A tyrosine on a helix, beside a strand, is the landmark of this site on the target, a BolA family transcriptional regulator from Burkholderiales. The binder is a nanobody, numbered sequentially along its chain. Structures and binding outcomes are all computed, not measured.

Target: MNTLAITAPNMEQRLREKLTPTALQVLDESHAHDGHAGANGTGFGTHFRVRIASPMFTGLPRVRQHRLVYDALQEFIDRGAHAIAIEIL

Starting binder: EVQLQESGGGLVQAGGSLRLSCAASGRTSSIADMGWFRQAPGKEREFVAEILSKGFFMYYADSVKGRFTISRDNAKNTVYLQMNSLKPEDTAVYYCAASEEVFSEMKYWGQGTQVTVSS

That tyrosine is Y70, and it shares the helical face with R62, H66 and R67. The starting binder meets this face with its CDR2 and CDR3 loops and nearby framework, while its residues 56 to 60 run along the target strand at I84 to I86. Each trial mutates the incumbent, the best design so far, which stays in place unless a variant beats it.

## Trial 1

Q: What does F to E at position 103 do to the strength of the complex?

A: It is predicted to weaken it greatly, leaving no reliable pose. In CDR3, F103 rests against target H66, R67 and Y70. Glutamate could in principle pair with the arginine, but apparently cannot replace a broad, nonpolar ring.

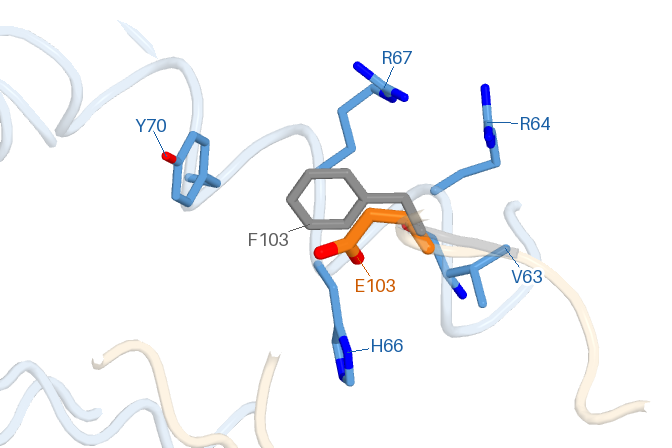
F to E at 103, laid onto the earlier pose near target H66, R67 and Y70, with the old side chain gray, the new orange and target residues blue. Only one of the repeated predictions is pictured each time, with dashes for its possible hydrogen bonds; the text counts only contacts that most of the models share.

## Trial 2

Q: If the incumbent acquires E to Y at position 50 and M to Y at 106, which way would binding move?

A: Sharply downward, most likely, with no dependable pose. E50 in CDR2 forms a salt bridge with target R62 and a hydrogen bond to H66, while M106 has no stable contact. Losing the charge is a plausible cause, though neither mutation is tested alone.

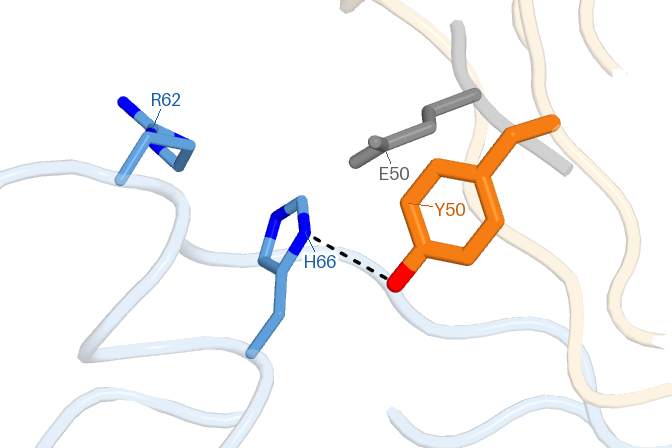
E to Y at 50, beside target R62 and H66.

## Trial 3

Q: Does the variant with Y to D at position 59, F to L at 103 and E to I at 105 lose affinity?

A: Yes, predicted affinity drops steeply, and the pose becomes uncertain. Y59 lies against target H66 and I86 and hydrogen-bonds to the H66 backbone; E105 pairs with target R62. Removing the aromatic rings and that salt bridge together leaves the cause unresolved.

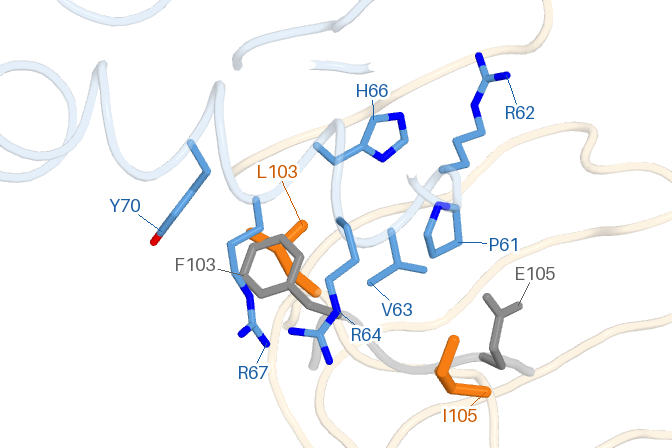
F to L at 103 and E to I at 105, near target R62, H66 and Y70.

## Trial 4

Q: Could G to I at position 55 weaken the interaction?

A: Unlikely; it is predicted to strengthen it, and this variant becomes the incumbent. The CDR2 glycine has no lasting contact, whereas isoleucine reaches target Y70, probably covering more of its ring with nonpolar surface. In the framework, F37, Y60 and K65 also gain contacts with target R62, E87 and L89, respectively.

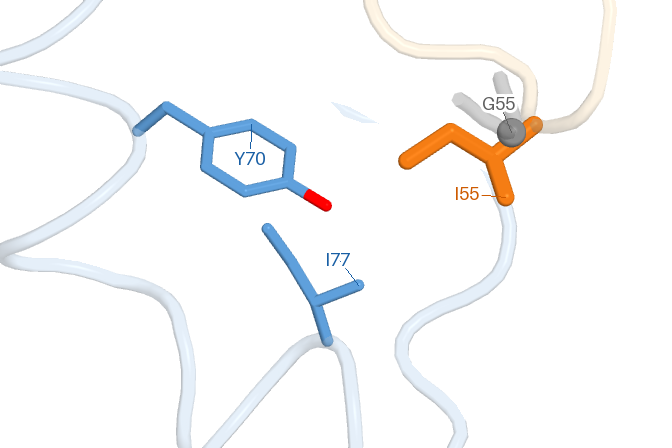
G to I at 55, beside target Y70 and I77.

## Trial 5

Q: How do K to S at position 54, M to T at 58 and S to G at 104 affect affinity?

A: Predicted affinity decreases greatly, and no convincing pose remains. K54 and S104 make little or no contact, but M58 touches target A85 and forms backbone hydrogen bonds with I84 and I86. Threonine normally suits strands, so the contacts offer no clear explanation.

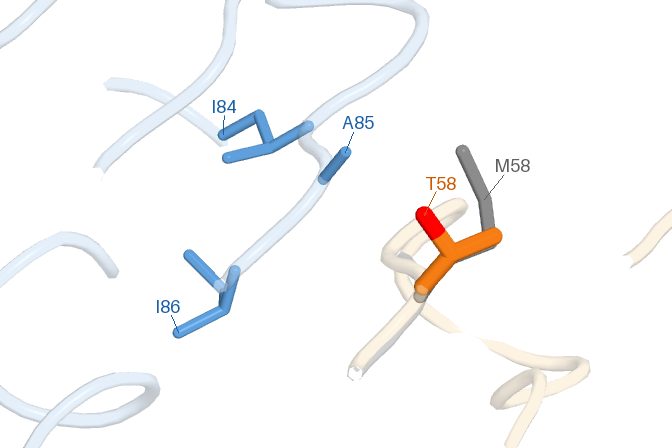
M to T at 58, laid onto the earlier pose by target I84, A85 and I86.

## Trial 6

Q: What do L to T at position 52, F to S at 57 and Y to L at 59 do to the complex?

A: They are predicted to weaken it severely, with no trustworthy pose. L52 touches target Y70, and F57 fills a hydrophobic patch of target Y70, L73, I77, I84 and I86. Smaller, polar replacements probably leave that surface poorly covered, though position 59 may contribute too.

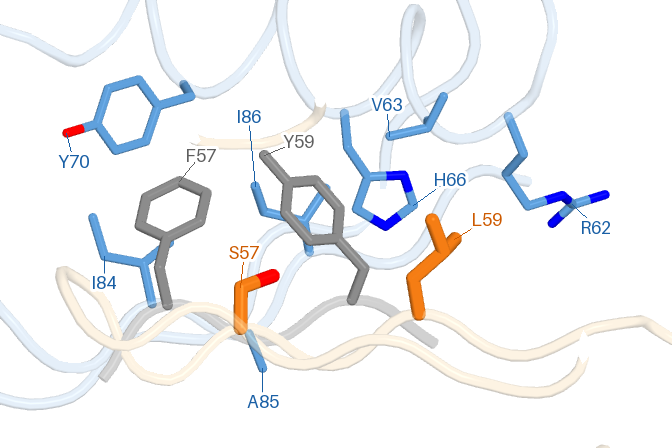
F to S at 57 and Y to L at 59, near target H66, Y70 and I86.

## Trial 7

Q: If the incumbent acquires L to W at position 52, which way would binding move?

A: Far downward, most likely, and the model cannot place the binder reliably. Leucine already sits against target Y70. Tryptophan is also hydrophobic, so its rigid bulk is the probable problem.

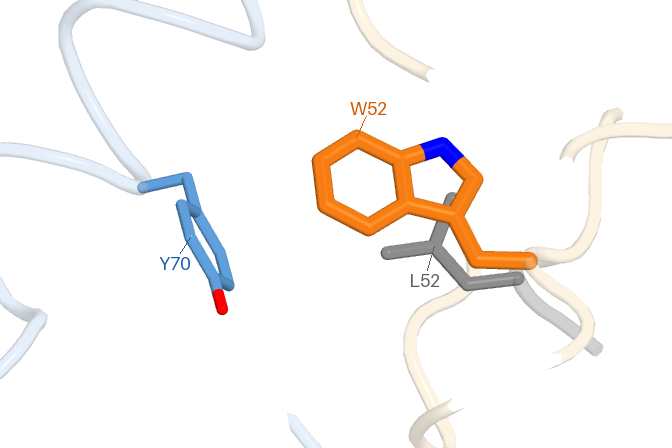
L to W at 52, beside target Y70.

## Trial 8

Q: Does the variant with M to F at position 58 and Y to W at 59 lose affinity?

A: Yes, a large loss is predicted, along with an unsettled pose. M58 pairs with the target strand, and Y59 sits between target H66 and I86. Bulkier rings may disturb this fit, but either mutation could be responsible.

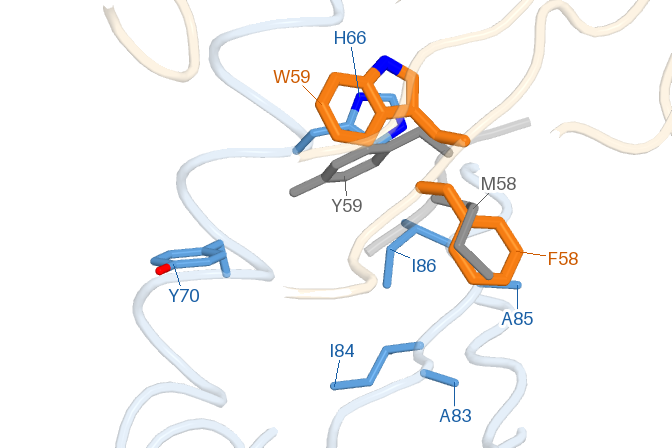
M to F at 58 and Y to W at 59, near target H66, A85 and I86.

## Trial 9

Q: Could I to G at position 55, F to Y at 57 and Y to R at 59 weaken the interaction?

A: Yes, they likely weaken it greatly, leaving no credible pose. Glycine gives up the contact with target Y70, tyrosine brings a hydroxyl to the hydrophobic patch, and arginine adds positive charge to a face already carrying target R62. Each could hurt.

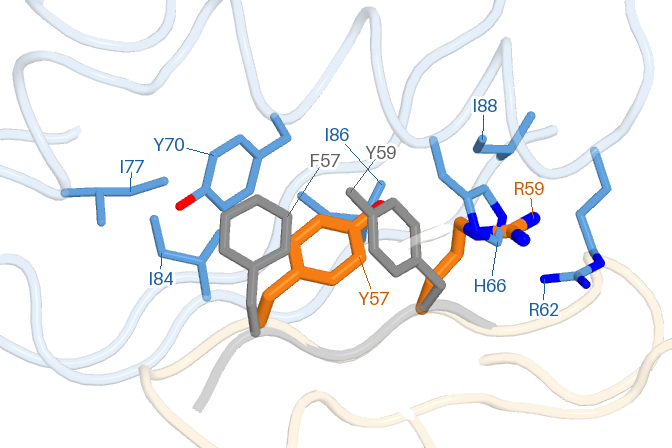
F to Y at 57 and Y to R at 59, laid onto the earlier pose near target R62, Y70 and I86.

## Trial 10

Q: How do L to K at position 52, Y to R at 59 and F to V at 103 affect affinity?

A: Predicted affinity falls sharply, and the pose is unreliable. The original residues all lie against target H66 or Y70. Their replacements are positively charged or smaller, which probably suits this arginine-bearing helix poorly.

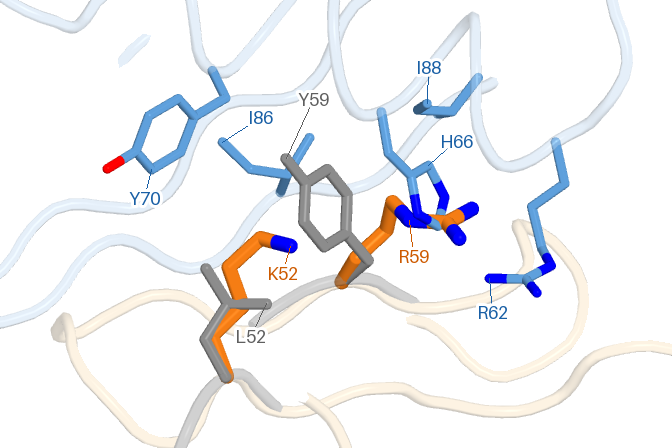
L to K at 52 and Y to R at 59, laid onto the earlier pose near target R62, H66 and Y70.

## Trial 11

Q: What do Y to P at position 59 and S to V at 104 do to the complex?

A: Nothing notable is predicted, so the incumbent stays. Proline still touches target H66, but loses the hydrogen bond and the I86 contact; valine only grazes target V63. Neighboring contacts shift, with F57 trading target I77 and I84 for V69. Y59 is thus replaceable, at least in this pairing.

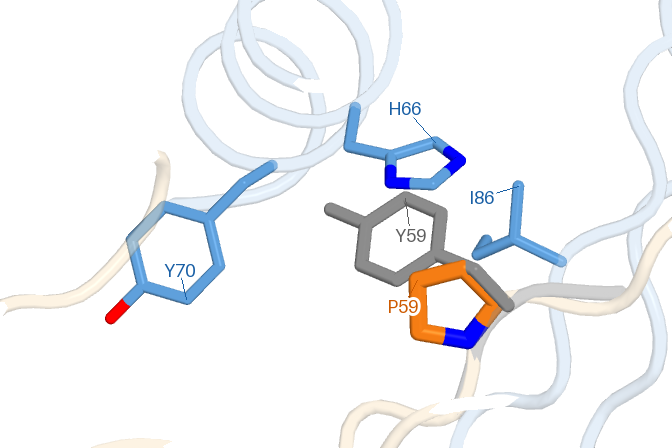
Y to P at 59, near target H66, Y70 and I86.

## Trial 12

Q: If the incumbent acquires I to P at position 55, F to R at 56 and F to I at 57, which way would binding move?

A: Upward, most likely, and this variant takes over as incumbent. P55 touches target I77 as well as Y70. R56 loses target H82 but keeps A83 and the backbone hydrogen bond to I84, which needs no particular side chain. I57 holds target Y70, I77 and I84, giving up L73 and I86. A smaller hydrophobic residue apparently suffices there, though no single mutation can take the credit.

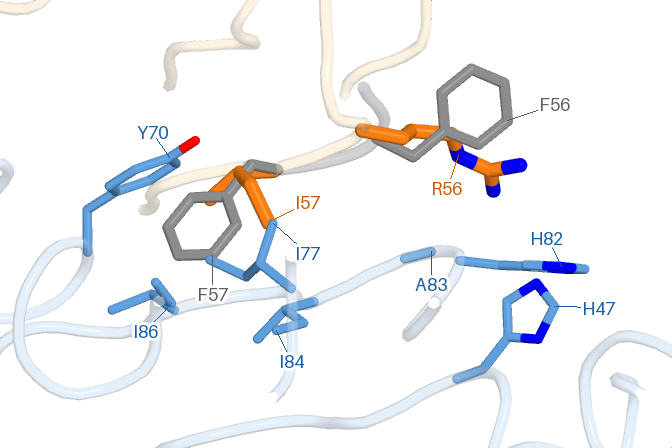
F to R at 56 and F to I at 57, near target Y70, I77, A83 and I84.

## Trial 13

Q: Does the new incumbent lose affinity with L to W at position 52?

A: Yes, the predicted loss is again large, with no dependable pose. Even with a smaller residue at 57, the space where L52 meets target Y70 seems too tight for tryptophan.

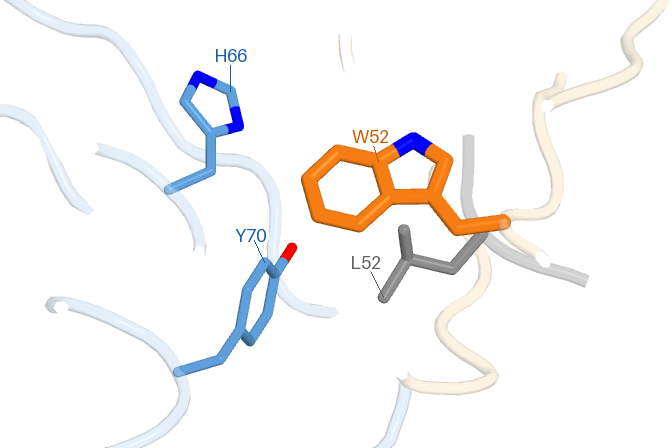
L to W at 52, near target H66 and Y70.

## Trial 14

Q: Could D to T at position 33 and P to I at 55 weaken the interaction?

A: Unlikely; they are predicted to strengthen it, giving a new incumbent. Neither residue at CDR1 position 33 makes a lasting contact. I55 keeps target Y70 but not I77, I57 loses target Y70, and E105 loses target R62 and V63. These contacts do not explain the gain.

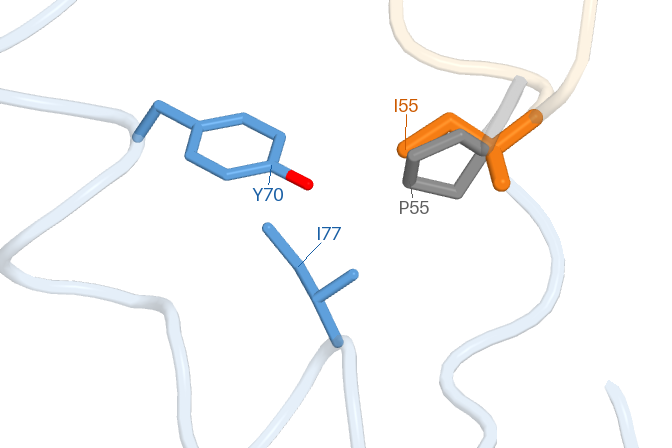
P to I at 55, beside target Y70 and I77.

## Trial 15

Q: How do I to M at position 57, Y to I at 59 and F to S at 103 affect affinity?

A: Predicted affinity decreases greatly, without a settled pose. Positions 57 and 59 stay hydrophobic, but serine cannot cover target H66, R67 and Y70 as F103 does. That echoes trial 1, although the other mutations may matter.

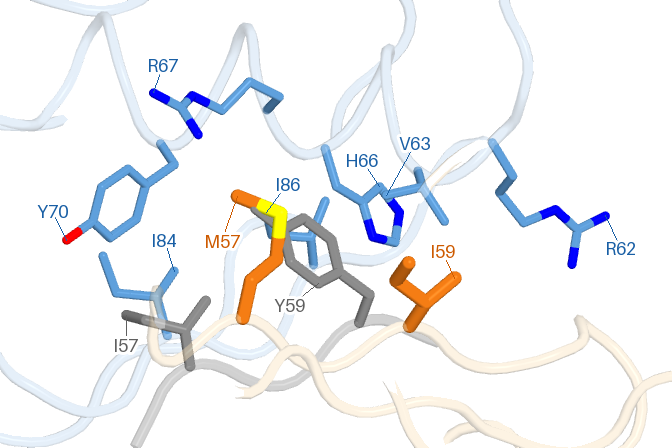
I to M at 57 and Y to I at 59, near target H66, Y70, I84 and I86.

## Trial 16

Q: What do I to E at position 57, Y to E at 59 and F to L at 103 do to the complex?

A: They are predicted to weaken it severely, leaving the pose in doubt. I57 and Y59 lie against target isoleucines, where burying glutamates would probably be costly. Position 103 loses its ring at the same time.

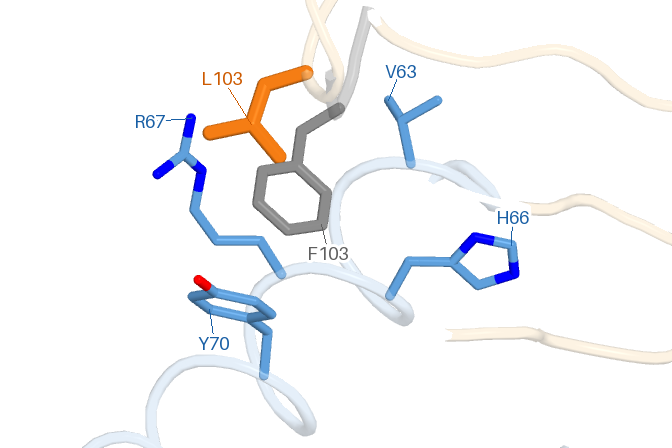
F to L at 103, laid onto the earlier pose by target H66, R67 and Y70.

## Trial 17

Q: If the incumbent acquires M to Y at position 58 and Y to Q at 59, which way would binding move?

A: Far downward, most likely, although a pose survives. Y58 keeps the strand pairing and adds target A83, while Q59 hydrogen-bonds to target H66 but loses I86. Binder E50 loses its hydrogen bond to H66, F37 leaves target R62, and binder D62 approaches the like-charged target E87. These shifts may together explain the drop.

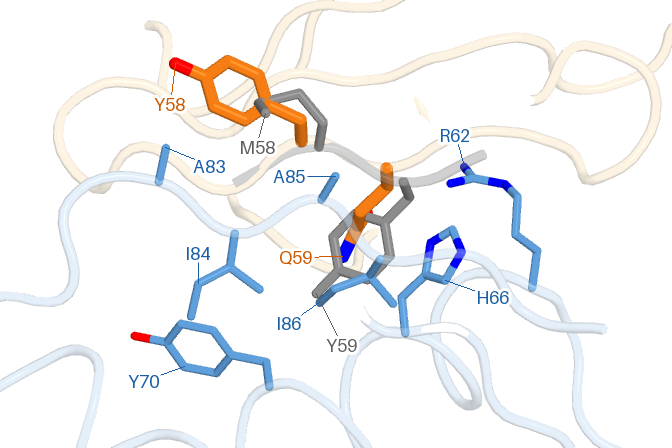
M to Y at 58 and Y to Q at 59, near target H66, A83, A85 and I86.

## Trial 18

Q: Does the variant with R to P at position 56 and Y to R at 59 lose affinity?

A: Yes, a steep loss is predicted, with no reliable pose. R56 bonds through its backbone to target I84, and proline, rigid and lacking an amide hydrogen, may disrupt that pairing. Arginine at 59, present in earlier losing variants, is also suspect.

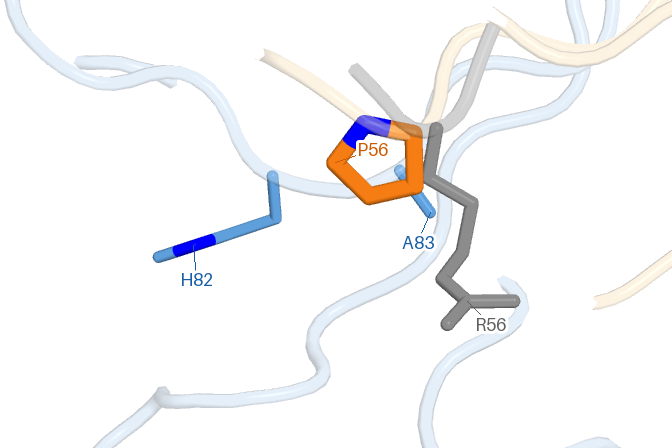
R to P at 56, beside target H82 and A83.

## The resulting design

The best design comes from trial 14 and is predicted to bind far better than the start, with a confidently modelled interface. It carries D to T at position 33, G to I at 55, F to R at 56 and F to I at 57.

Final binder: EVQLQESGGGLVQAGGSLRLSCAASGRTSSIATMGWFRQAPGKEREFVAEILSKIRIMYYADSVKGRFTISRDNAKNTVYLQMNSLKPEDTAVYYCAASEEVFSEMKYWGQGTQVTVSS

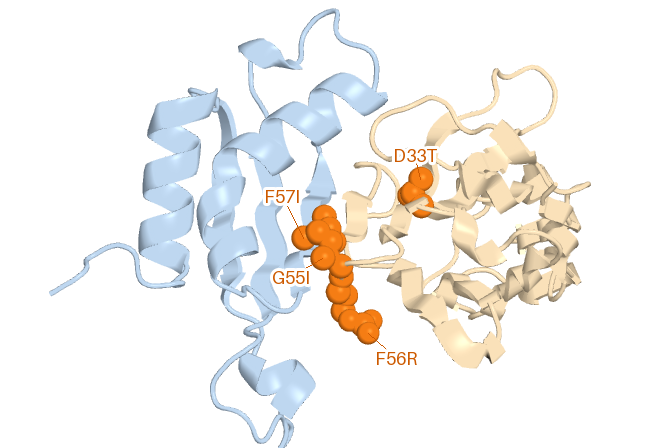
The final complex, with the target pale blue, the binder pale orange and side chains that differ from the start as orange spheres.

## What this target wants

The predictions favor nonpolar cover around target Y70: leucine at binder position 52, isoleucine rather than glycine at 55, and phenylalanine at 103, which also spans target H66 and R67. They favor a hydrophobic residue at 57 against target I77 and I84, and it need not be aromatic.

Along the target strand, the favored designs keep backbone hydrogen bonds from binder positions 56, 58 and 60 to I84 and I86. They retain M58 and Y59, although proline at 59 is tolerated in one pairing. Binder E50 supplies negative charge for target R62, with F37 and F47 alongside, while the E105 salt bridge appears dispensable.

The clearest things to avoid are tryptophan at 52 and glutamate at 103, each tested alone. Combined mutations argue more tentatively against polar residues at 57, charges at 59, proline at 56 and removing the acid at 50.